A lysine on a helical face of the target sits within reach of both CDR1 and CDR3 of the starting nanobody, with other basic side chains around it. The target is the CRISPR-associated endoribonuclease Cas2, from unclassified Bacteroidota.

Target sequence: MNNVIIVTYDISNNKTRTHFSKFLEKYGVRVQFSVYEIQNSKRILDIVQNAIQAKFKKRFESGDSVYLFKANHNDTIRYGSAALIDKDLIIL

Starting nanobody: EVKLVESGGGLVQPGGSLRLSCAASGSIFIFDDMGWYRQTPGKQRDLVADIWDDGDPNYGDSVKGRFTISRDNTKNTVYLQMNSLKPEDTAVYYCYGIDDDGEEYWGQGTQVTVSS

In silico complex, binder last:
């Protein structure tokens, strides 16, 4: 029911990666190193996709990648610190 | 209304220099990214250089070592110092800015002609 977007990335350049992570922090919660959870909203998805296309993609090196996966928040199986995220519909 | 206004284009001999400027007017915010693309007739726009709001520059391969991009965030202005100009640098140079939501803003372009 409650779908979220999982943004995962492999970006080799340190400055590009740092800028991308700071950008994602405005819109979501870091759930692992290089993995963010953001709301599945058209406004936020448009902002994130536009930023990738306009600002970040031109600085990607060979082999860099970004994936946006749809995931069902309530169907996700979590262990360790990830289990704290599952308990709260409001991402802190 | 946000407008980007380029200046500094013109005619120059090979080996010469020009300095382009692009000022944003009507904007209260600072662009996350500013820079230049260039275009010759019948060709796609090529990235020349861009610079992020923390001063981190990026250059197209054909201009590395010859062009220097810089910006002044207090004036919301970006500069392109073009040295060792070649006939191949002849193009219309378009200033652009990208805000924190990824929205693109473009200038009208300024002609740079390197005489051959």
């Amino acid at each position: 029911m409650n779908n979220v977007i999982i943004v995962t990335y492999d970006i080799s350049n340190n400055k590009t990666r740092t800028h991308f992570s700071k950008f994602l922090e405005k819109y979501g919660v870091r759930v692992q190193f290089s993995v963010y959870e953001i709301q599945n909203s058209k406004r936020i998805l448009d902002i994130v996709q536009n930023a990738i296309q306009a600002k970040f993609k031109k600085r990607f090196e060979s082999g860099d990648s970004v994936y946006l996966f749809k995931a069902n928040h309530n169907d996700t199986i979590r262990y360790g610190s990830a289990a704290l995220i599952d308990k709260d519909l409001i991402i802190l | 209304e946000v407008k980007l206004v380029e200046s500094g284009g013109g005619l120059v001999q090979p080996g010469g220099s020009l300095r382009l400027s692009c000022a944003a007017s009507g904007s209260i915010f600072i662009f996350d990214d500013m820079g230049w693309y260039r275009q010759t007739p019948g060709k796609q726009r090529d990235l020349v250089a861009d610079i992020w709001d923390d001063g981190d520059p990026n250059y197209g391969d054909s201009v590395k070592g010859r062009f220097t991009i810089s910006r002044d965030n207090t004036k919301n202005t970006v500069y392109l110092q073009m040295n060792s100009l070649k006939p191949e640098d002849t193009a219309v140079y378009y200033c652009y800015g990208i805000d924190d939501d990824g929205e693109e803003y473009w200038g009208q372009g300024t002609q740079v002609t390197v005489s051959s």

All structures and outcomes here are computed predictions, and none comes from an experiment. Residues are numbered sequentially along each chain, not by an antibody scheme.

The lysine is target Lys55, initially contacted by binder Asp32, Asp33 and Ile98. Nearby, CDR2 gathers around target His19 and Arg59. Every substitution is in the binder, and each variant is built on and compared with the template, the best design so far.

## D54A+D101E

In CDR2, Asp54 hydrogen-bonds to target His19. In CDR3, Asp101 hydrogen-bonds to target Tyr27 and rests against Ile47. The variant ranks lower and is dropped.

Binder Ala54 only grazes His19, while the longer Glu101 stays on Ile47 and trades Tyr27 for a salt bridge with target Arg43. Either lost hydrogen bond could account for the decline.

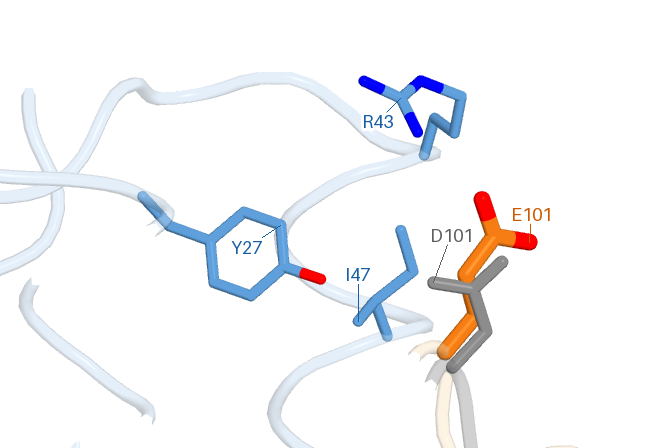
D101E beside target Tyr27, Arg43 and Ile47, with the old side chain in gray, the new one in orange and target residues in blue. Throughout, dashed lines are the polar contacts of just the one model drawn; only those that persist from model to model count as bonds in the text.

## D32G+D33N

These CDR1 aspartates form salt bridges, Asp32 with target Lys55 and Asp33 with target Lys58. Asp33 also leans on Lys55. Replacing both is predicted to weaken binding greatly.

The variant cannot be placed reliably on the target. Removing neighboring negative charges from a loop facing lysines is a plausible cause, and glycine may also loosen the loop.

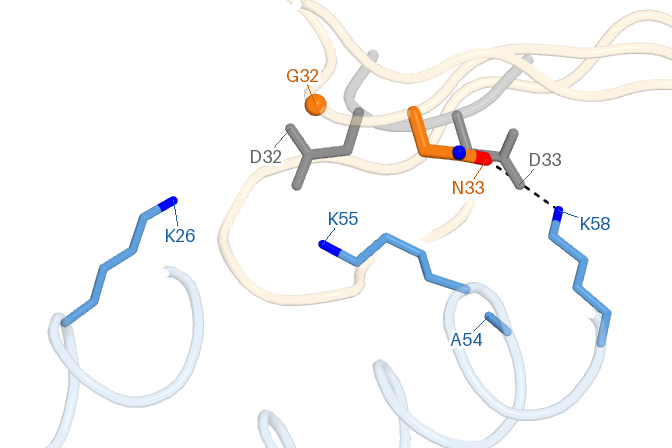
D32G+D33N near target Lys26, Lys55 and Lys58.

## I51Q+D99W

Ile51 in CDR2 only brushes target Arg59, as Asp99 in CDR3 does target Lys55. The variant underperforms in silico.

Neither new residue engages further, despite tryptophan's size. Binder Asp100 gains a backbone hydrogen bond to Lys55 and Asp101 loses its bond to target Tyr27, suggesting a shift in CDR3 but no clear cause for the loss.

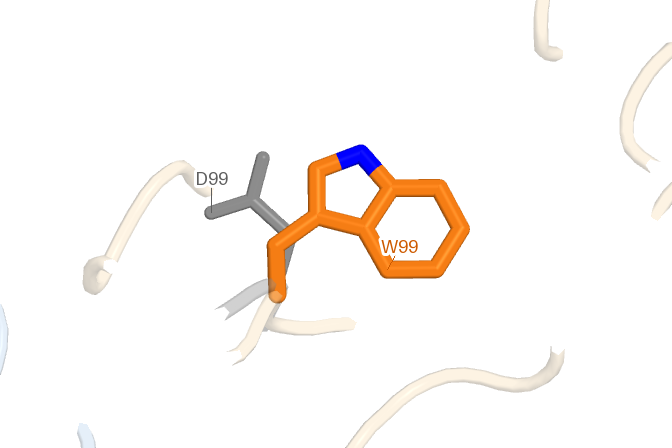
D99W, with no target residue close enough to draw.

## W52F+P57Y

Trp52 in CDR2 spreads across target Thr16, His19, Phe56 and Arg59, whereas binder Pro57 scarcely reaches Arg59. This pair is inferior by the score.

The smaller Phe52 ring loses Thr16 but keeps the other partners, and Tyr57 remains peripheral. The cost may come from reduced ring area or from losing proline's restraint on the backbone.

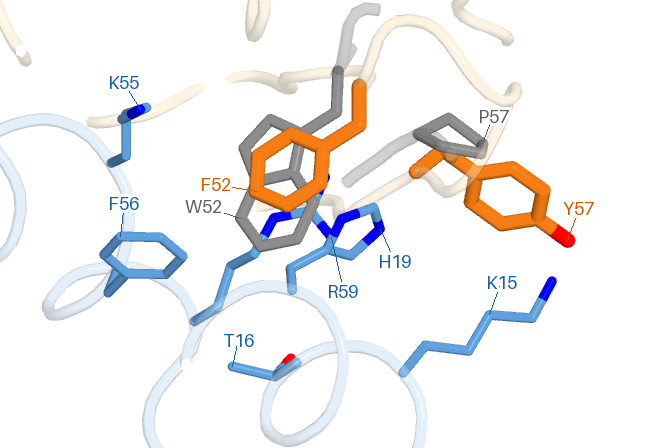
W52F+P57Y with target Thr16, His19, Phe56 and Arg59.

## D33T+D100N

Asp33 lies against target Lys55 and pairs with Lys58. Asp100 in CDR3 skims target Phe23, Lys26, Tyr27 and Lys55. The substitutions are predicted to weaken binding.

Thr33 retains only a glancing contact with Lys55, and Asn100 has no stable partner. Threonine may give up the salt bridge without offering packing in return, though the charge lost at position 100 could also matter.

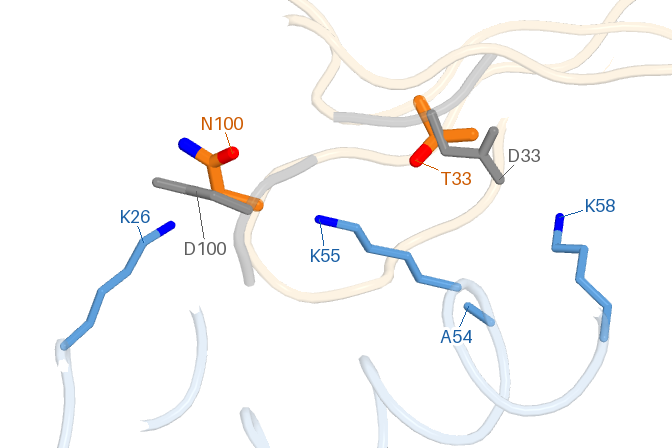
D33T+D100N near target Lys26, Lys55 and Lys58.

## W52A+I98V+D99G

Trp52 covers the target patch around His19 and Phe56. In CDR3, Ile98 sits on target Ala54 and Lys55, and Asp99 brushes that lysine. The variant ranks far lower.

No dependable bound arrangement emerges. Alanine cannot fill the space of an indole ring, which makes W52A the likeliest cause, although it is not tested alone.

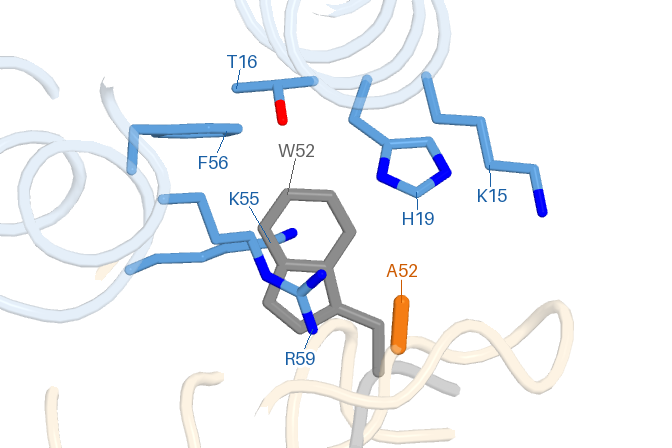
W52A facing target Thr16, His19, Phe56 and Arg59.

## I51L+D56E

Ile51 lies at the fringe of target Arg59. Asp56, also in CDR2, holds that arginine through a salt bridge and a backbone hydrogen bond, and touches target Lys15. By the score, the variant is inferior, so the starting design remains the template.

Glu56 keeps the backbone bond and the Lys15 contact but loses the salt bridge, perhaps because its extra methylene misplaces the carboxylate. A new bridge from binder Asp101 to target Lys26 apparently does not compensate.

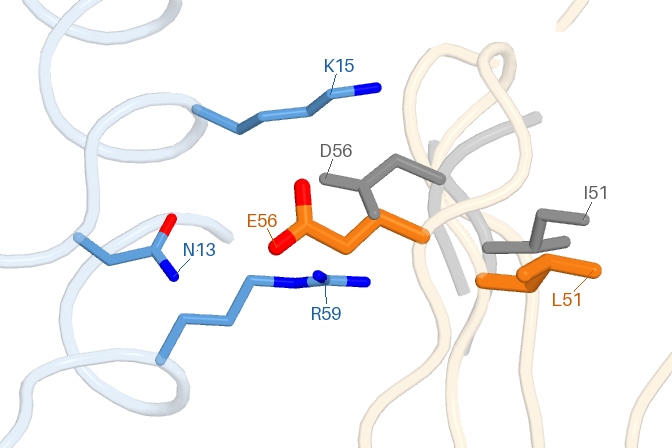
I51L+D56E beside target Asn13, Lys15 and Arg59.

## D99S+G102A

Both CDR3 residues make only faint contact, Asp99 with target Lys55 and Gly102 with target Asn50, Ala51 and Ala54. The variant outperforms the template in silico and takes its place.

Ala102 settles against target Ile47, Asn50 and Ala51, while Ser99 has no lasting partner. Binder Trp52 gains packing against Lys55 as Ile98 loses it, and Asp100 gains a backbone hydrogen bond to target Lys26 as Asp101 loses its bond to target Tyr27. The added methyl plausibly fills a gap against the helix, but the substitutions share the credit.

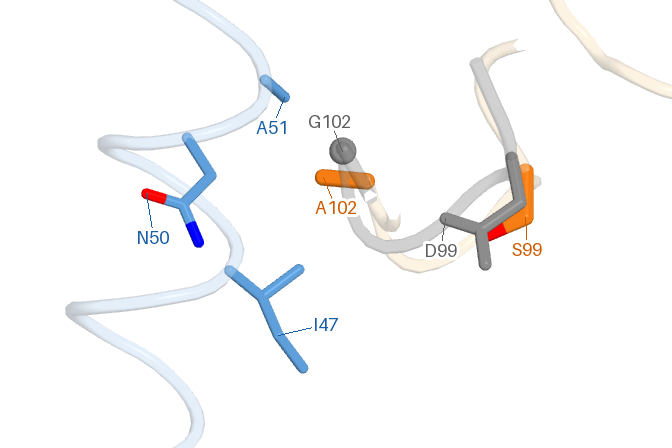
D99S+G102A with target Ile47, Asn50 and Ala51.

## I98V+D101E

In the new template, Ile98 grazes target Ala54, and Asp101 grazes target Tyr27 and Ile47. The variant ranks about the same and is not kept.

Val98 sits more snugly on Ala54 and Glu101 pairs with target Arg43, but binder Asp100 loses its backbone bond to target Lys26. These changes may cancel.

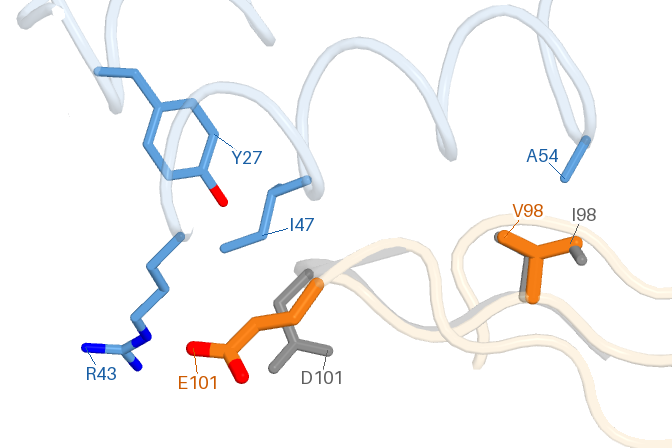
I98V+D101E near target Tyr27, Arg43, Ile47 and Ala54.

## I28T+I98V

Ile28 in CDR1 has no consistent target contact, and Ile98 just reaches target Ala54. Predicted binding is essentially unchanged, and the template stays.

Thr28 likewise finds no partner, and Val98 again rests on Ala54. That closer fit appears to count for little here.

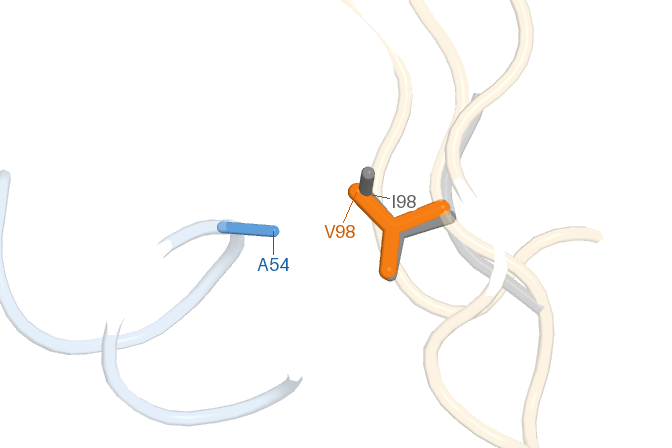
I98V next to target Ala54.

## I51D+W52Q

Ile51 lightly touches target Arg59, while Trp52 now spans target Thr16, His19, Lys55, Phe56 and Arg59. The variant is far inferior by the score.

Its position on the target becomes uncertain. Flexible, polar glutamine probably cannot replace a broad aromatic face, and a charge at the normally inward-facing position 51 may also disturb CDR2.

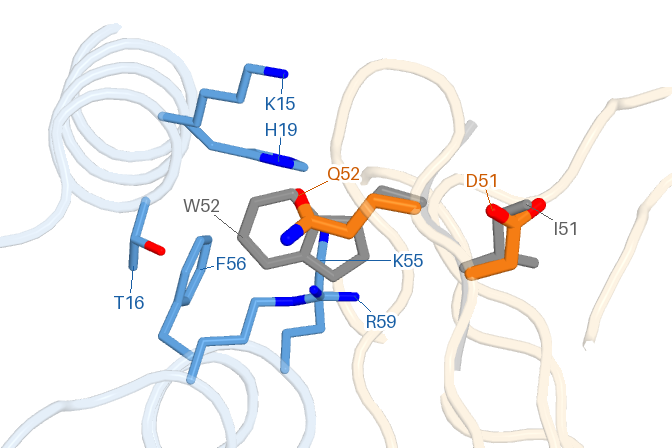
I51D+W52Q with target His19, Lys55, Phe56 and Arg59.

## W52H+I98V+D101I

Trp52 covers the same broad patch, Ile98 skims target Ala54, and Asp101 skims target Tyr27 and Ile47. This combination ranks lower.

Of tryptophan's partners, His52 keeps only target His19. Val98 meets target Ala54 and Lys55, and Ile101 meets Ile47. Binder Asp50 gains a salt bridge to target Lys58 and Asp56 a hydrogen bond to His19, while Asp100 loses its bond to target Lys26. The reduced coverage of the smaller, more polar ring may outweigh the gains.

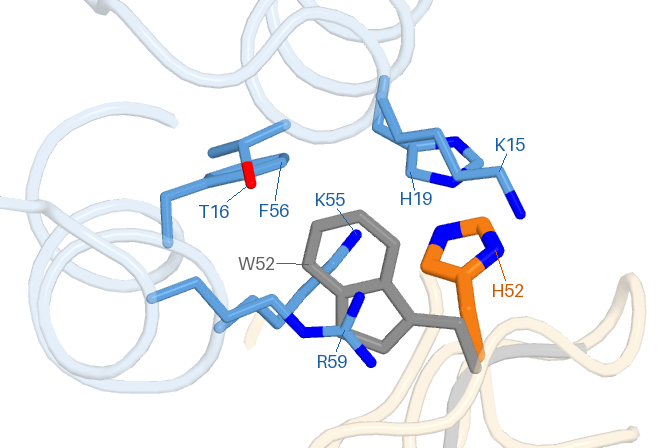
W52H facing target Thr16, His19, Lys55, Phe56 and Arg59.

## D33L+I98V+E103V

Asp33 leans on target Lys55 and bridges to Lys58, Ile98 brushes target Ala54, and Glu103 in CDR3 has no steady partner. The variant is predicted to strengthen binding and becomes the template.

Leu33 gives up the salt bridge but stays against Lys55, Val98 contacts both Ala54 and Lys55, and Val103 remains unengaged. Elsewhere, binder Asp32 gains a salt bridge to target Lys26, Asp56 a hydrogen bond to target His19, and Ser99 a backbone hydrogen bond to Lys55. Binder Trp52 loses its packing with target Thr16 and Arg59, as does Asp50 with Lys58.

Lysine carries its charge at the end of a hydrocarbon stem. Nonpolar residues along that stem, with an aspartate at the tip, may suit Lys55 well, although no single substitution can be credited.

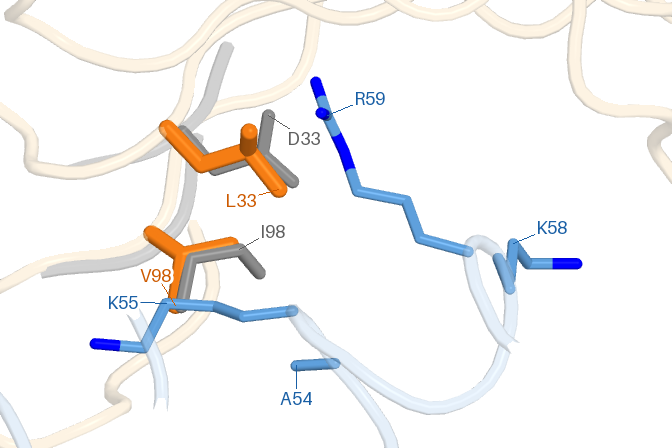
D33L+I98V beside target Ala54, Lys55, Lys58 and Arg59.

## D32W+D50Q

Asp32 now bridges target Lys26 and Lys55, and Asp50 in CDR2 pairs with target Arg59. The variant underperforms severely in silico.

No credible complex is predicted. The likely reason is the loss of charge pairing in both loops, possibly compounded by tryptophan's bulk.

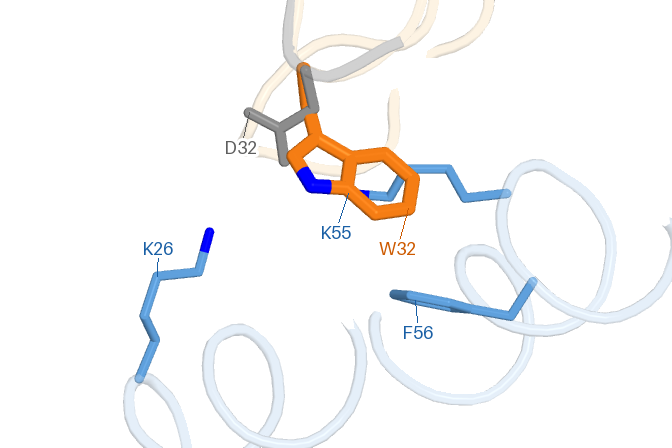
D32W, with the variant laid onto the template's pose, near target Lys26, Lys55 and Phe56.

## W52F+D101E

Trp52 lies against target His19, Lys55 and Phe56, and Asp101 against target Ile47. The variant is roughly level with the template, which is retained.

Phe52 keeps those partners and adds target Arg59, while Glu101 exchanges Ile47 for a salt bridge with target Arg43. A backbone hydrogen bond appears between binder Asp100 and target Tyr27 as that between Ser99 and Lys55 disappears. Phenylalanine seems adequate here, so the earlier W52F+P57Y loss may reflect P57Y or the different template.

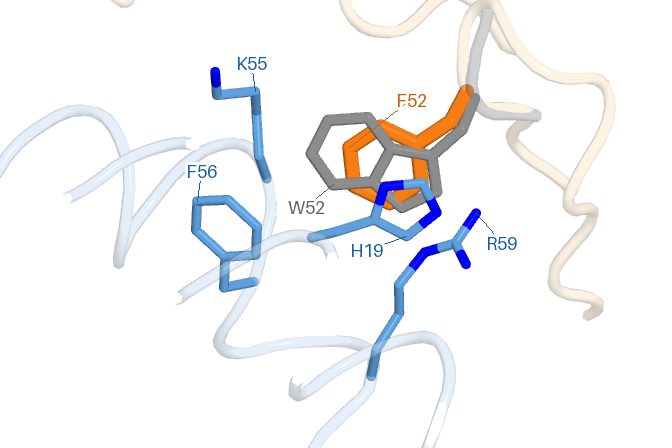
W52F among target His19, Lys55, Phe56 and Arg59.

## D50S+V98Y+D101G

Asp50 pairs with target Arg59, Val98 fits against target Ala54 and Lys55, and Asp101 touches target Ile47. Together the substitutions are predicted to weaken binding sharply.

The pose is too uncertain for contacts to be read. Lost negative charge and a tyrosine crowding valine's space are both reasonable explanations.

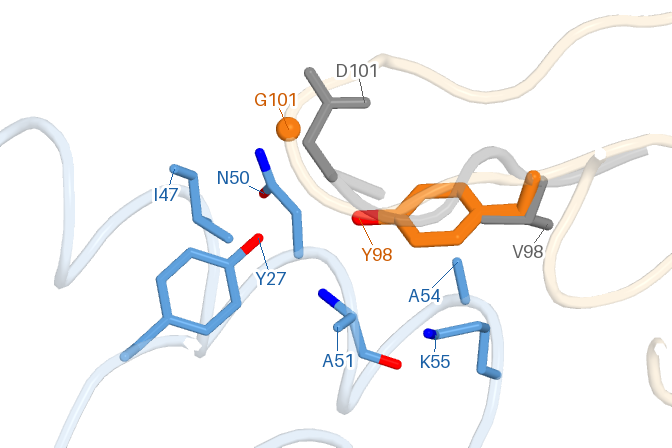
V98Y+D101G near target Tyr27, Ile47, Ala54 and Lys55.

## D32T+Y96F+S99A

Asp32 pairs with target Lys26 and Lys55. In CDR3, Tyr96 hydrogen-bonds to the backbone of target Ala54, and Ser99 makes a backbone hydrogen bond to Lys55. The variant ranks below the template.

Thr32 offers a hydrogen bond to Lys55 in place of the salt bridges. Phe96, lacking the hydroxyl, merely grazes target Lys58, and Ala99 only brushes Lys55. Each position gives up a polar interaction, so all may contribute.

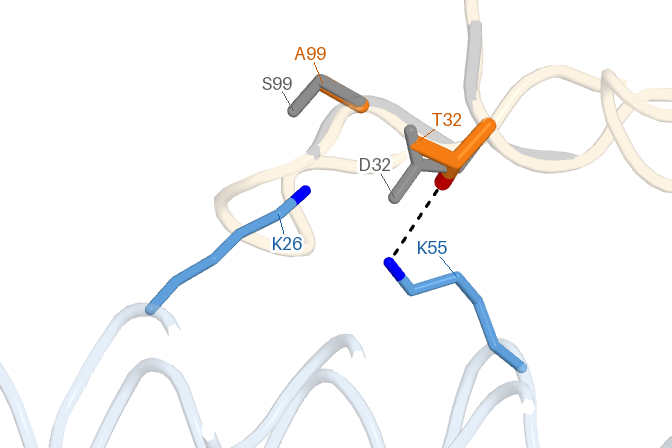
D32T+S99A with target Lys26 and Lys55.

## D32T+L33Y

Asp32 bridges target Lys26 and Lys55, and Leu33 lies alongside the latter. The pair underperforms in silico and is not carried forward.

Tyr33 preserves the packing, but Thr32 again only hydrogen-bonds to Lys55. Binder Ser99 loses its backbone bond to that lysine, while Asp56 gains a salt bridge to target Lys15. Both D32T variants decline, which points toward the missing charge without isolating it.

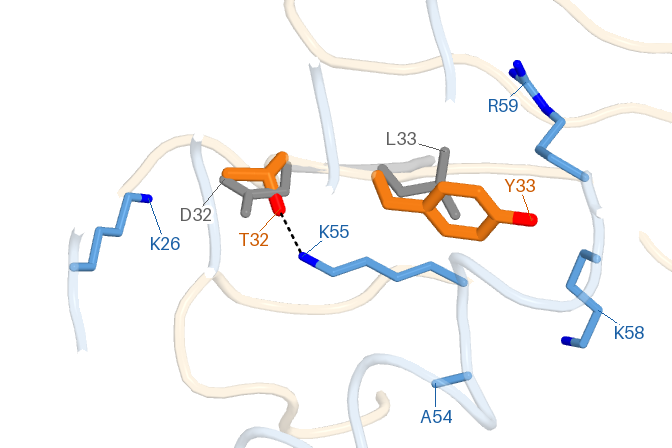
D32T+L33Y near target Lys26, Lys55 and Lys58.

## The design and its site

The best design carries D33L+I98V+D99S+G102A+E103V. It ranks far higher than the start, and its interface is predicted with moderate confidence.

Final sequence: EVKLVESGGGLVQPGGSLRLSCAASGSIFIFDLMGWYRQTPGKQRDLVADIWDDGDPNYGDSVKGRFTISRDNTKNTVYLQMNSLKPEDTAVYYCYGVSDDAVEYWGQGTQVTVSS

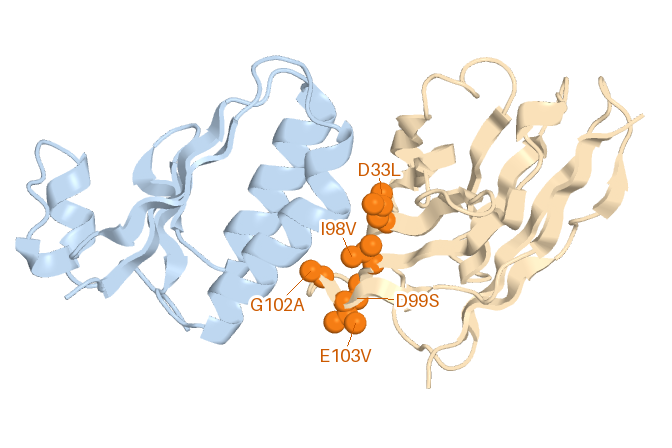
The whole final complex, with the target in pale blue, the binder in pale orange and the side chains that differ from the start as orange spheres.

The predictions favor well-placed acids against this basic surface: binder Asp32 between target Lys26 and Lys55, and binder Asp50 and Asp56 at target Arg59. Placement appears to matter more than net charge, since both improvements remove acids elsewhere. Binder position 52 favors a large hydrophobic ring, tryptophan or in the final setting phenylalanine, against target His19, Lys55 and Phe56.

Around these, the favored binder has modest nonpolar side chains: Leu33 and Val98 along target Lys55, and Ala102 against target Asn50 and Ala51. It also keeps the hydrogen bonds of its Tyr96 and Ser99, and accepts either aspartate or glutamate at position 101.

The predictions argue against neutralizing binder positions 32 and 50, lengthening Asp56, putting a small or polar residue at 52, or placing a bulky ring at 98. Because every variant combines substitutions, each of these preferences is an inference from the overall pattern.